The target was a bacterial type II toxin-antitoxin system mRNA interferase toxin of the RelE/StbE family.

Target sequence: MVLFLTKTFQKNFQKLPKNIQTKVENSLRKIHLNPYTGKKLLGELEGEFSFRLGKYRIIYFIYREKNIWIETVRHRKDVYKKK

Starting antibody Fv, numbered sequentially along each chain: VH: QVQLQQSGPGLVKPSGTLSLTCAVSGASVSNFGFYSWVRQSPGRGLEWIGGIDIFGSTSYSPSLKSRVTMSVDQPKNQFSLHLTSVTAADTAVYYCARHQYDDSYWGQGTLVTVSS VL: DIQLTQSPSSLSVSVGDRVTITCRASQAIYNLLAWYQQKPGKAPKLLLYAASNLQSGVPSRFSGSGSGTDFTLTISSLQPEDFATYYCQHLASPFFFGGGTKVEIK

This is the structural model for those sequences.
Amino acid sequence: MVLFLTKTFQKNFQKLPKNIQTKVENSLRKIHLNPYTGKKLLGELEGEFSFRLGKYRIIYFIYREKNIWIETVRHRKDVYKKK
Amino acid sequence: QVQLQQSGPGLVKPSGTLSLTCAVSGASVSNFGFYSWVRQSPGRGLEWIGGIDIFGSTSYSPSLKSRVTMSVDQPKNQFSLHLTSVTAADTAVYYCARHQYDDSYWGQGTLVTVSS
Amino acid sequence: DIQLTQSPSSLSVSVGDRVTITCRASQAIYNLLAWYQQKPGKAPKLLLYAASNLQSGVPSRFSGSGSGTDFTLTISSLQPEDFATYYCQHLASPFFFGGGTKVEIK
Repeated sequence: MVLFLTKTFQKNFQKLPKNIQTKVENSLRKIHLNPYTGKKLLGELEGEFSFRLGKYRIIYFIYREKNIWIETVRHRKDVYKKK
Repeated sequence: QVQLQQSGPGLVKPSGTLSLTCAVSGASVSNFGFYSWVRQSPGRGLEWIGGIDIFGSTSYSPSLKSRVTMSVDQPKNQFSLHLTSVTAADTAVYYCARHQYDDSYWGQGTLVTVSS
Repeated sequence: DIQLTQSPSSLSVSVGDRVTITCRASQAIYNLLAWYQQKPGKAPKLLLYAASNLQSGVPSRFSGSGSGTDFTLTISSLQPEDFATYYCQHLASPFFFGGGTKVEIK
């Protein structure tokens, strides 16, 4: 199963403090090893998930056990700024 | 700006190994994205060969899987294609590509001819 | 594996015509479909991603629609620079291409 990162993720990741960036990278390794480790979300797309990292959330989706798409990383308080 | 530069020989003998390298350059040299190879035989459509992510996970076209290997050299910011036991049917223009969800970047293409 | 059937294989059209190209997936792929334009001797150029999203720098006469299995690329008013071959590709591994549609001047 291959893992994809988006431009949106890249932009949000670059804004994070360096210590949080390291934790996000480790979280991506965990998601890669076990894609179903996050909390399943009710969303438009099949297999949308949230991985909790303290105050932050990594939003990703799994397409039919084939691909993992890392959509974004955001602070829990920034839900309304997802767009 | 991200740019992909291909290198490798354009002539390969039958039963030999086709080997191509794609160097990635530009301001966004990063450890993410999905790297792929695509080929196009003369006068034919695009054929996806395979892809590899930054963690080394691969996906290959079923018709080529037994003969294809891809790798990423993260320190050199390069990725490579090896196709073994080539025949005339493998004569094509080979492209490397780097895919993101909302963008893609392509190499210039390399014509590889398989001939005695 | 998910096959893409692209039709027609070729079109003979005039400048100003509305062009419609279809791509059908053998299984549902949500919106995981891209459209490419390719001119002779050049690498493919991404036109649309996620079925309907226009890539930066692509003219607004290009549009895409569909989700699931049936997808359409539309050129609302064909321009001289739009004579090319068009491919769909899905991103639901393996990342197969459609067979292509050659758009030629009538």

Nothing was measured experimentally; all structures and binding effects are computational predictions.

## Variant 1

Heavy F34W made no appreciable change to predicted binding relative to the template, meaning the best design so far, here the starting Fv. The substitution enlarged an aromatic ring in CDR-H1. Neither design had a reliable pose, so contacts could not be compared, and F34 was retained.

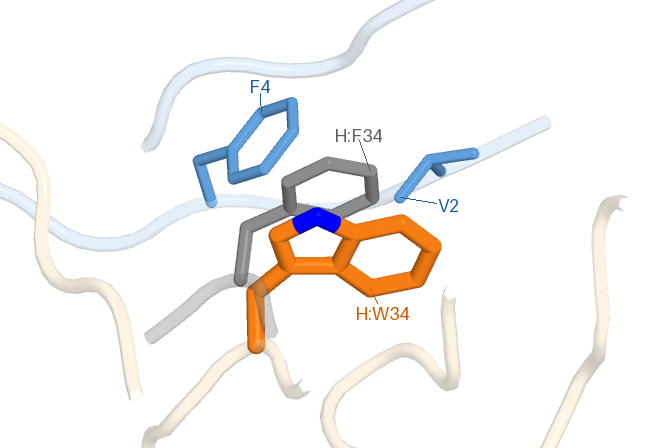
Heavy F34W near target V2 and F4, with the old side chain gray, the new one orange and target residues blue. Each close-up shows one of several predicted models, with close polar atoms joined by dashes; the text follows the consensus of the predictions, so the two can differ.

## Variant 2

With heavy S57E present, the modelled hold on the target loosened. A small hydroxyl side chain in CDR-H2 became longer and negatively charged. Either property could have been the cost, but the pose was too uncertain to tell. S57 stayed.

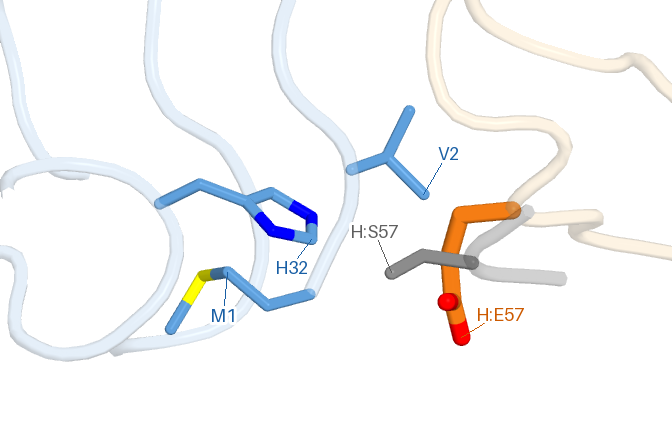
Heavy S57E with target M1, V2 and H32.

## Variant 3

The light Q27E variant was predicted to bind about as well as the template. It added a negative charge to CDR-L1 while nearly preserving side-chain shape. No interaction could be assigned with confidence, and the substitution was not kept.

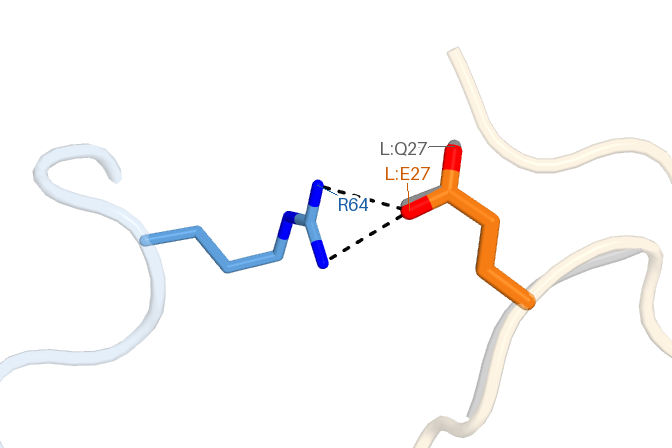
Light Q27E with target R64, the old binder laid onto the new pose.

## Variant 4

Predicted affinity after light L32A stood below that of the template. Alanine removed most of a hydrophobic side chain from CDR-L1. This suggested that bulk was useful there, although no dependable pose showed why. The template kept its leucine.

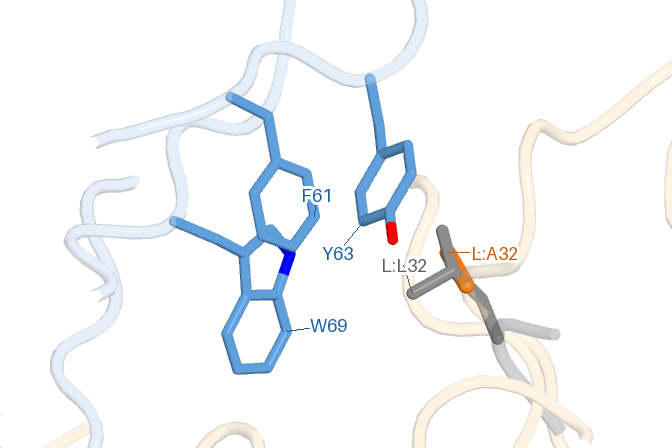
Light L32A with target F61, Y63 and W69.

## Variant 5

For heavy Y101N, the computed change in binding was negligible. Exchanging a large CDR-H3 ring for a small amide thus had little apparent cost, though the binding mode remained unresolved. Y101 was retained.

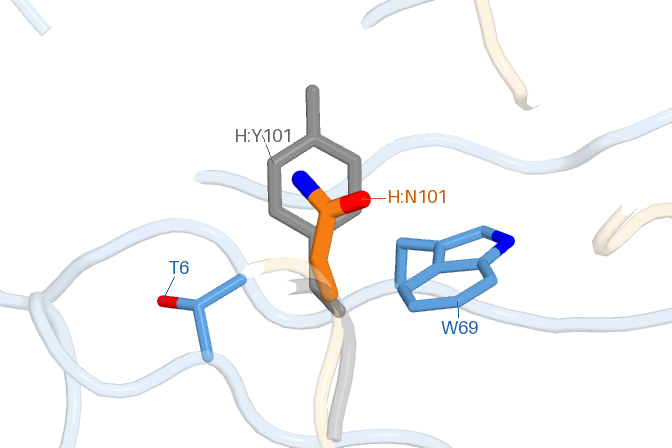
Heavy Y101N with target T6 and W69.

## Variant 6

Once heavy F55L was introduced, the predicted grip on the target weakened. Leucine kept this CDR-H2 position hydrophobic but lacked the broad, flat face of phenylalanine. That face may have mattered, but no trustworthy contacts supported the inference. F55 stayed.

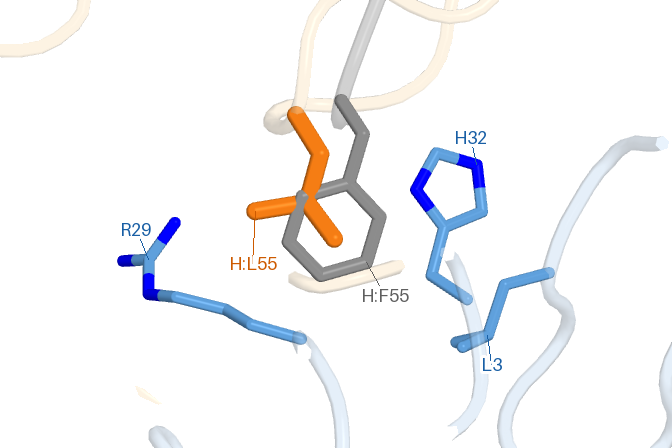
Heavy F55L with target L3, R29 and H32.

## Variant 7

The heavy S57N + light L91I + light S93H variant was predicted to bind less well than the template. It enlarged serines in CDR-H2 and CDR-L3 and moved the branch point of a CDR-L3 side chain. With simultaneous changes and an uncertain pose, the loss could not be traced to any one substitution. All were discarded.

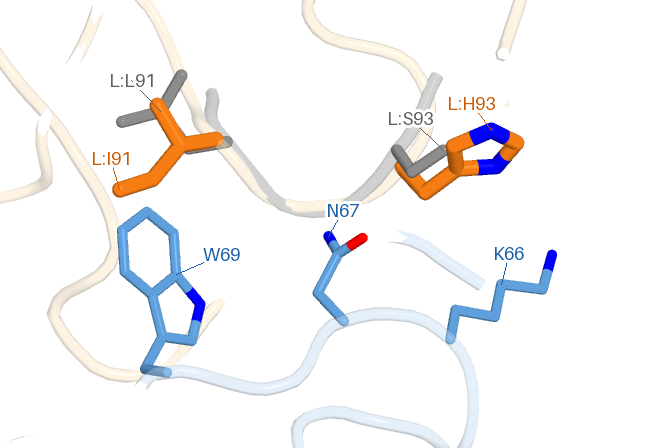
Light L91I + light S93H with target K66, N67 and W69.

## Variant 8

Computed affinity after light L32F stood above that of the template. The design now had a credible pose, in which the new CDR-L1 ring lay against target F61, Y63 and W69, an aromatic patch on the target's strands.

Alanine, leucine and phenylalanine had ranked in order of increasing size at this position. A plausible reading was that a broad ring covered the patch more fully than an aliphatic side chain could. This variant became the template.

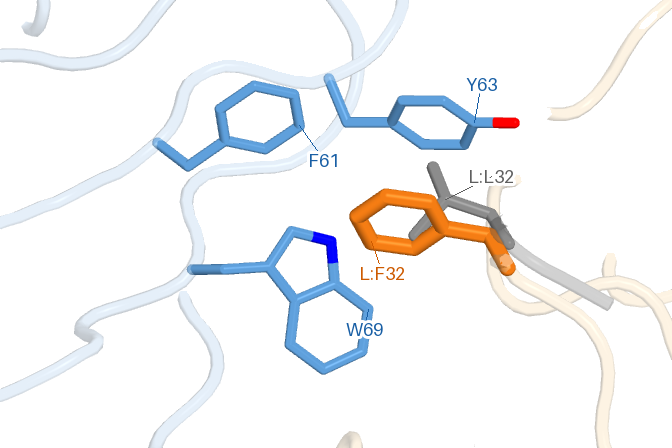
Light L32F with target F61, Y63 and W69.

## Variant 9

Heavy T58D + heavy Y101G + light L91P left predicted binding essentially unchanged. Heavy T58 in CDR-H2 had grazed target V2, and heavy Y101 had rested on target W69; neither replacement made a lasting contact. Light P91 brushed W69 as the leucine had. Elsewhere, the salt bridge from heavy D103 to target K7 disappeared, as did the hydrogen bond from the light I29 backbone to target Y63.

The contacts did not explain why these losses cost so little, although the result agreed with variant 5 in suggesting that the Y101 ring was dispensable. The template was unchanged.

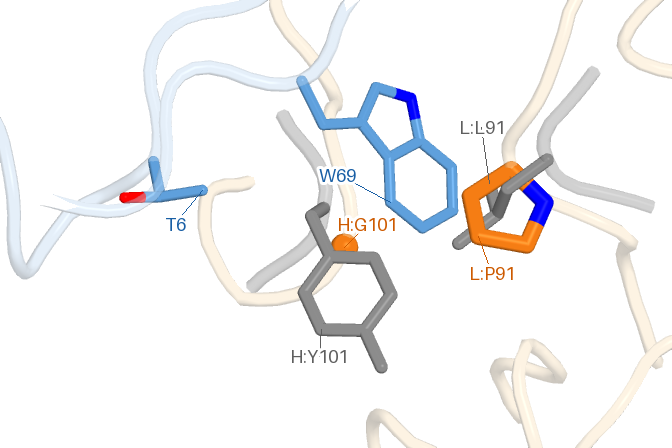
Heavy Y101G + light L91P with target T6 and W69.

## Variant 10

When heavy F34W was made in the template carrying light F32, the modelled hold loosened. Heavy F34 had packed against target V2 and F4, whereas the tryptophan variant could not be placed reliably. The larger ring may have fitted that surface poorly, a cost perhaps hidden in variant 1, where there had been no settled pose to disrupt. F34 stayed.

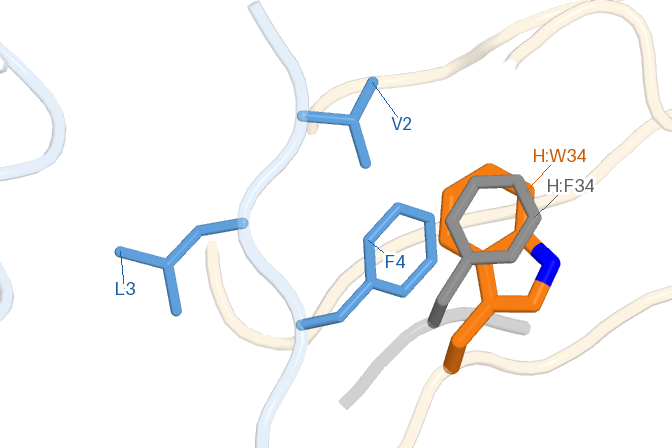
Heavy F34W with target V2, L3 and F4.

## Variant 11

The heavy D53Q variant was expected to bind more weakly than the template. From CDR-H2, the aspartate had touched target V2 and hydrogen-bonded to target H32 and the backbone of L3. With glutamine, the pose became uncertain. A longer, neutral side chain probably could not reproduce the geometry of the short carboxylate, and D53 was retained.

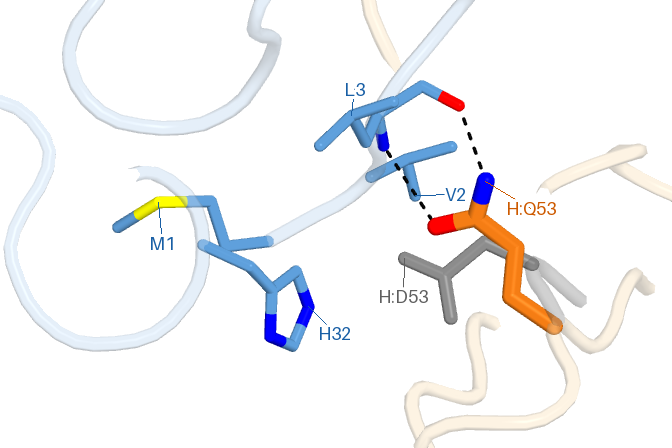
Heavy D53Q with target M1, V2, L3 and H32.

## Variant 12

Predicted affinity after heavy D103I fell below that of the template. This CDR-H3 aspartate had packed against target K7 and formed a salt bridge with it. Isoleucine made no persistent contact, and neighbouring heavy D102 lost its hydrogen bond to the K7 backbone.

Since variant 9 had lost the salt bridge without a net penalty, the likelier cause was the wider disruption around K7 by a branched, nonpolar residue. D103 stayed.

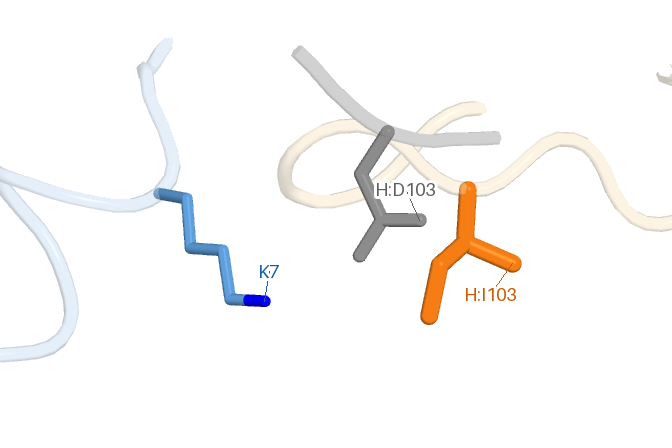
Heavy D103I with target K7.

## Variant 13

For light H90Y, the predicted change in binding was close to none. The CDR-L3 histidine had both packed against target Y63 and hydrogen-bonded to it; tyrosine kept only the packing. The light A28 backbone gained a hydrogen bond to target R64, while light I2 lost contact with that arginine. Gains and losses may have balanced, and the template kept H90.

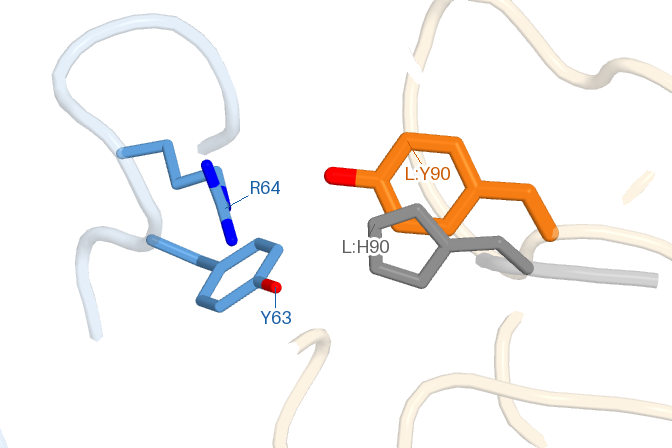
Light H90Y with target Y63 and R64.

## Variant 14

With heavy S28N + heavy Q100D + light Y30N present, the modelled hold tightened. In CDR-H1, heavy N28 reached target Q14, where serine had made no stable contact. In CDR-H3, heavy D100 preserved the glutamine's hydrogen bond to target Q10 and added packing against L5. Light position 30 in CDR-L1 had no steady partner before or after.

Heavy S30 also gained a hydrogen bond to target E25, heavy R98 one to Q10, and heavy Y101 a backbone-to-backbone bond with L5. Heavy D53 and F55 lost their contacts with target L3. The shorter side chain at heavy 100 may have let CDR-H3 settle closer, but no substitution was tested alone. All three entered the template.

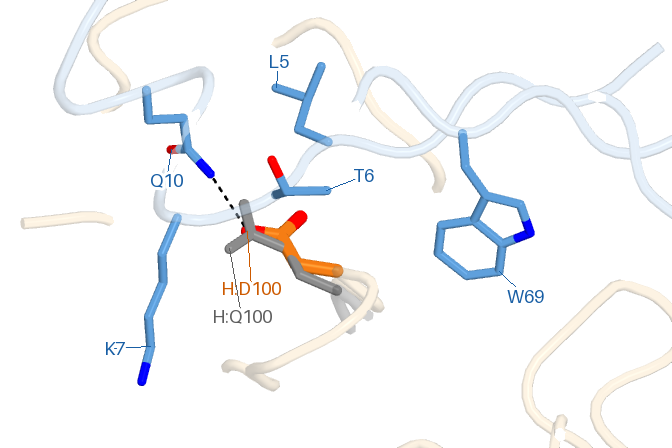
Heavy Q100D with target L5, T6, K7, Q10 and W69.

## Variant 15

The light S93V variant was predicted to bind better than the template. Serine in CDR-L3 had hydrogen-bonded to target N67 through its backbone, so valine could keep that bond while adding packing against target V2. The extra nonpolar contact apparently outweighed the loss of the bond between heavy S30 and target E25. V93 was carried forward.

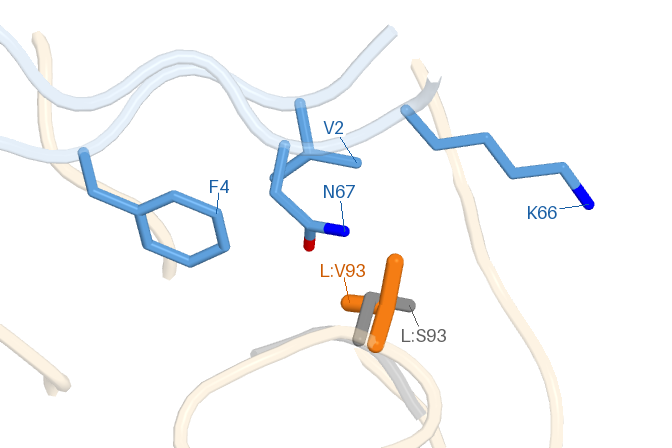
Light S93V with target V2, F4, K66 and N67.

## Variant 16

Computed affinity after heavy G33A + heavy F34W + light V93S stood far below that of the template. Heavy G33 in CDR-H1 had lightly touched target L3 and L5, whereas alanine made no stable contact. Heavy W34 and light S93 kept their contacts with target F4 and N67, respectively, but both lost target V2.

The pose shifted. Heavy D53, I54 and F55 gained packing against target V2, L3 and L28, respectively, but heavy V29 left target F13, and heavy D100 lost both L5 and Q10. Variants 10 and 15 suggested that W34 and S93 each contributed to the decline; the role of A33 was not isolated. None was kept.

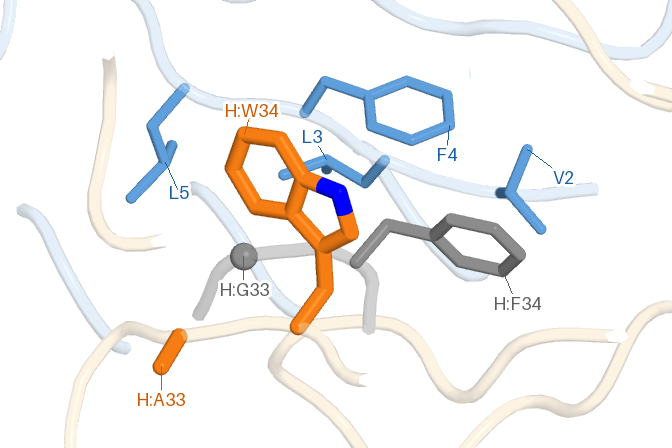
Heavy F34W + heavy G33A with target V2, L3, F4 and L5.

## The resulting design

The best design was variant 15, carrying heavy S28N + heavy Q100D + light Y30N + light L32F + light S93V. Its predicted binding was far better than that of the start, with moderate confidence in the interface.

Final sequence: VH: QVQLQQSGPGLVKPSGTLSLTCAVSGANVSNFGFYSWVRQSPGRGLEWIGGIDIFGSTSYSPSLKSRVTMSVDQPKNQFSLHLTSVTAADTAVYYCARHDYDDSYWGQGTLVTVSS VL: DIQLTQSPSSLSVSVGDRVTITCRASQAINNFLAWYQQKPGKAPKLLLYAASNLQSGVPSRFSGSGSGTDFTLTISSLQPEDFATYYCQHLAVPFFFGGGTKVEIK

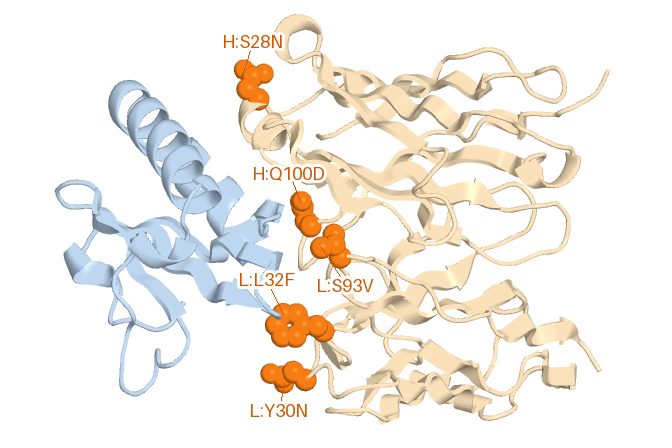
The final complex, with the target pale blue, the binder pale orange and side chains that differ from the start as orange spheres.

## What the target wanted

The predictions favored nonpolar side chains of matching size on the target's strands: an aromatic ring at light 32 against F61 and Y63, phenylalanine at heavy 34 against V2 and F4, and a compact hydrophobe at light 93 against V2. On the target's helices they favored keeping heavy F55 against R29 and H32. Heavy V29 and F32 also covered helical surface in the model, but were never varied.

At the polar sites, the predictions favored short side chains: heavy D53 and S57 hydrogen-bonding to target H32, and heavy D103 beside D102 at target K7. Heavy D100, which joined R98 at target Q10, was supported only as part of a combination. Heavy 101 and light 27 and 90 appeared more tolerant of change.

The predictions argued against shrinking light 32 or heavy 55, putting tryptophan at heavy 34, lengthening heavy 53 or 57, and placing a hydrophobe at heavy 103.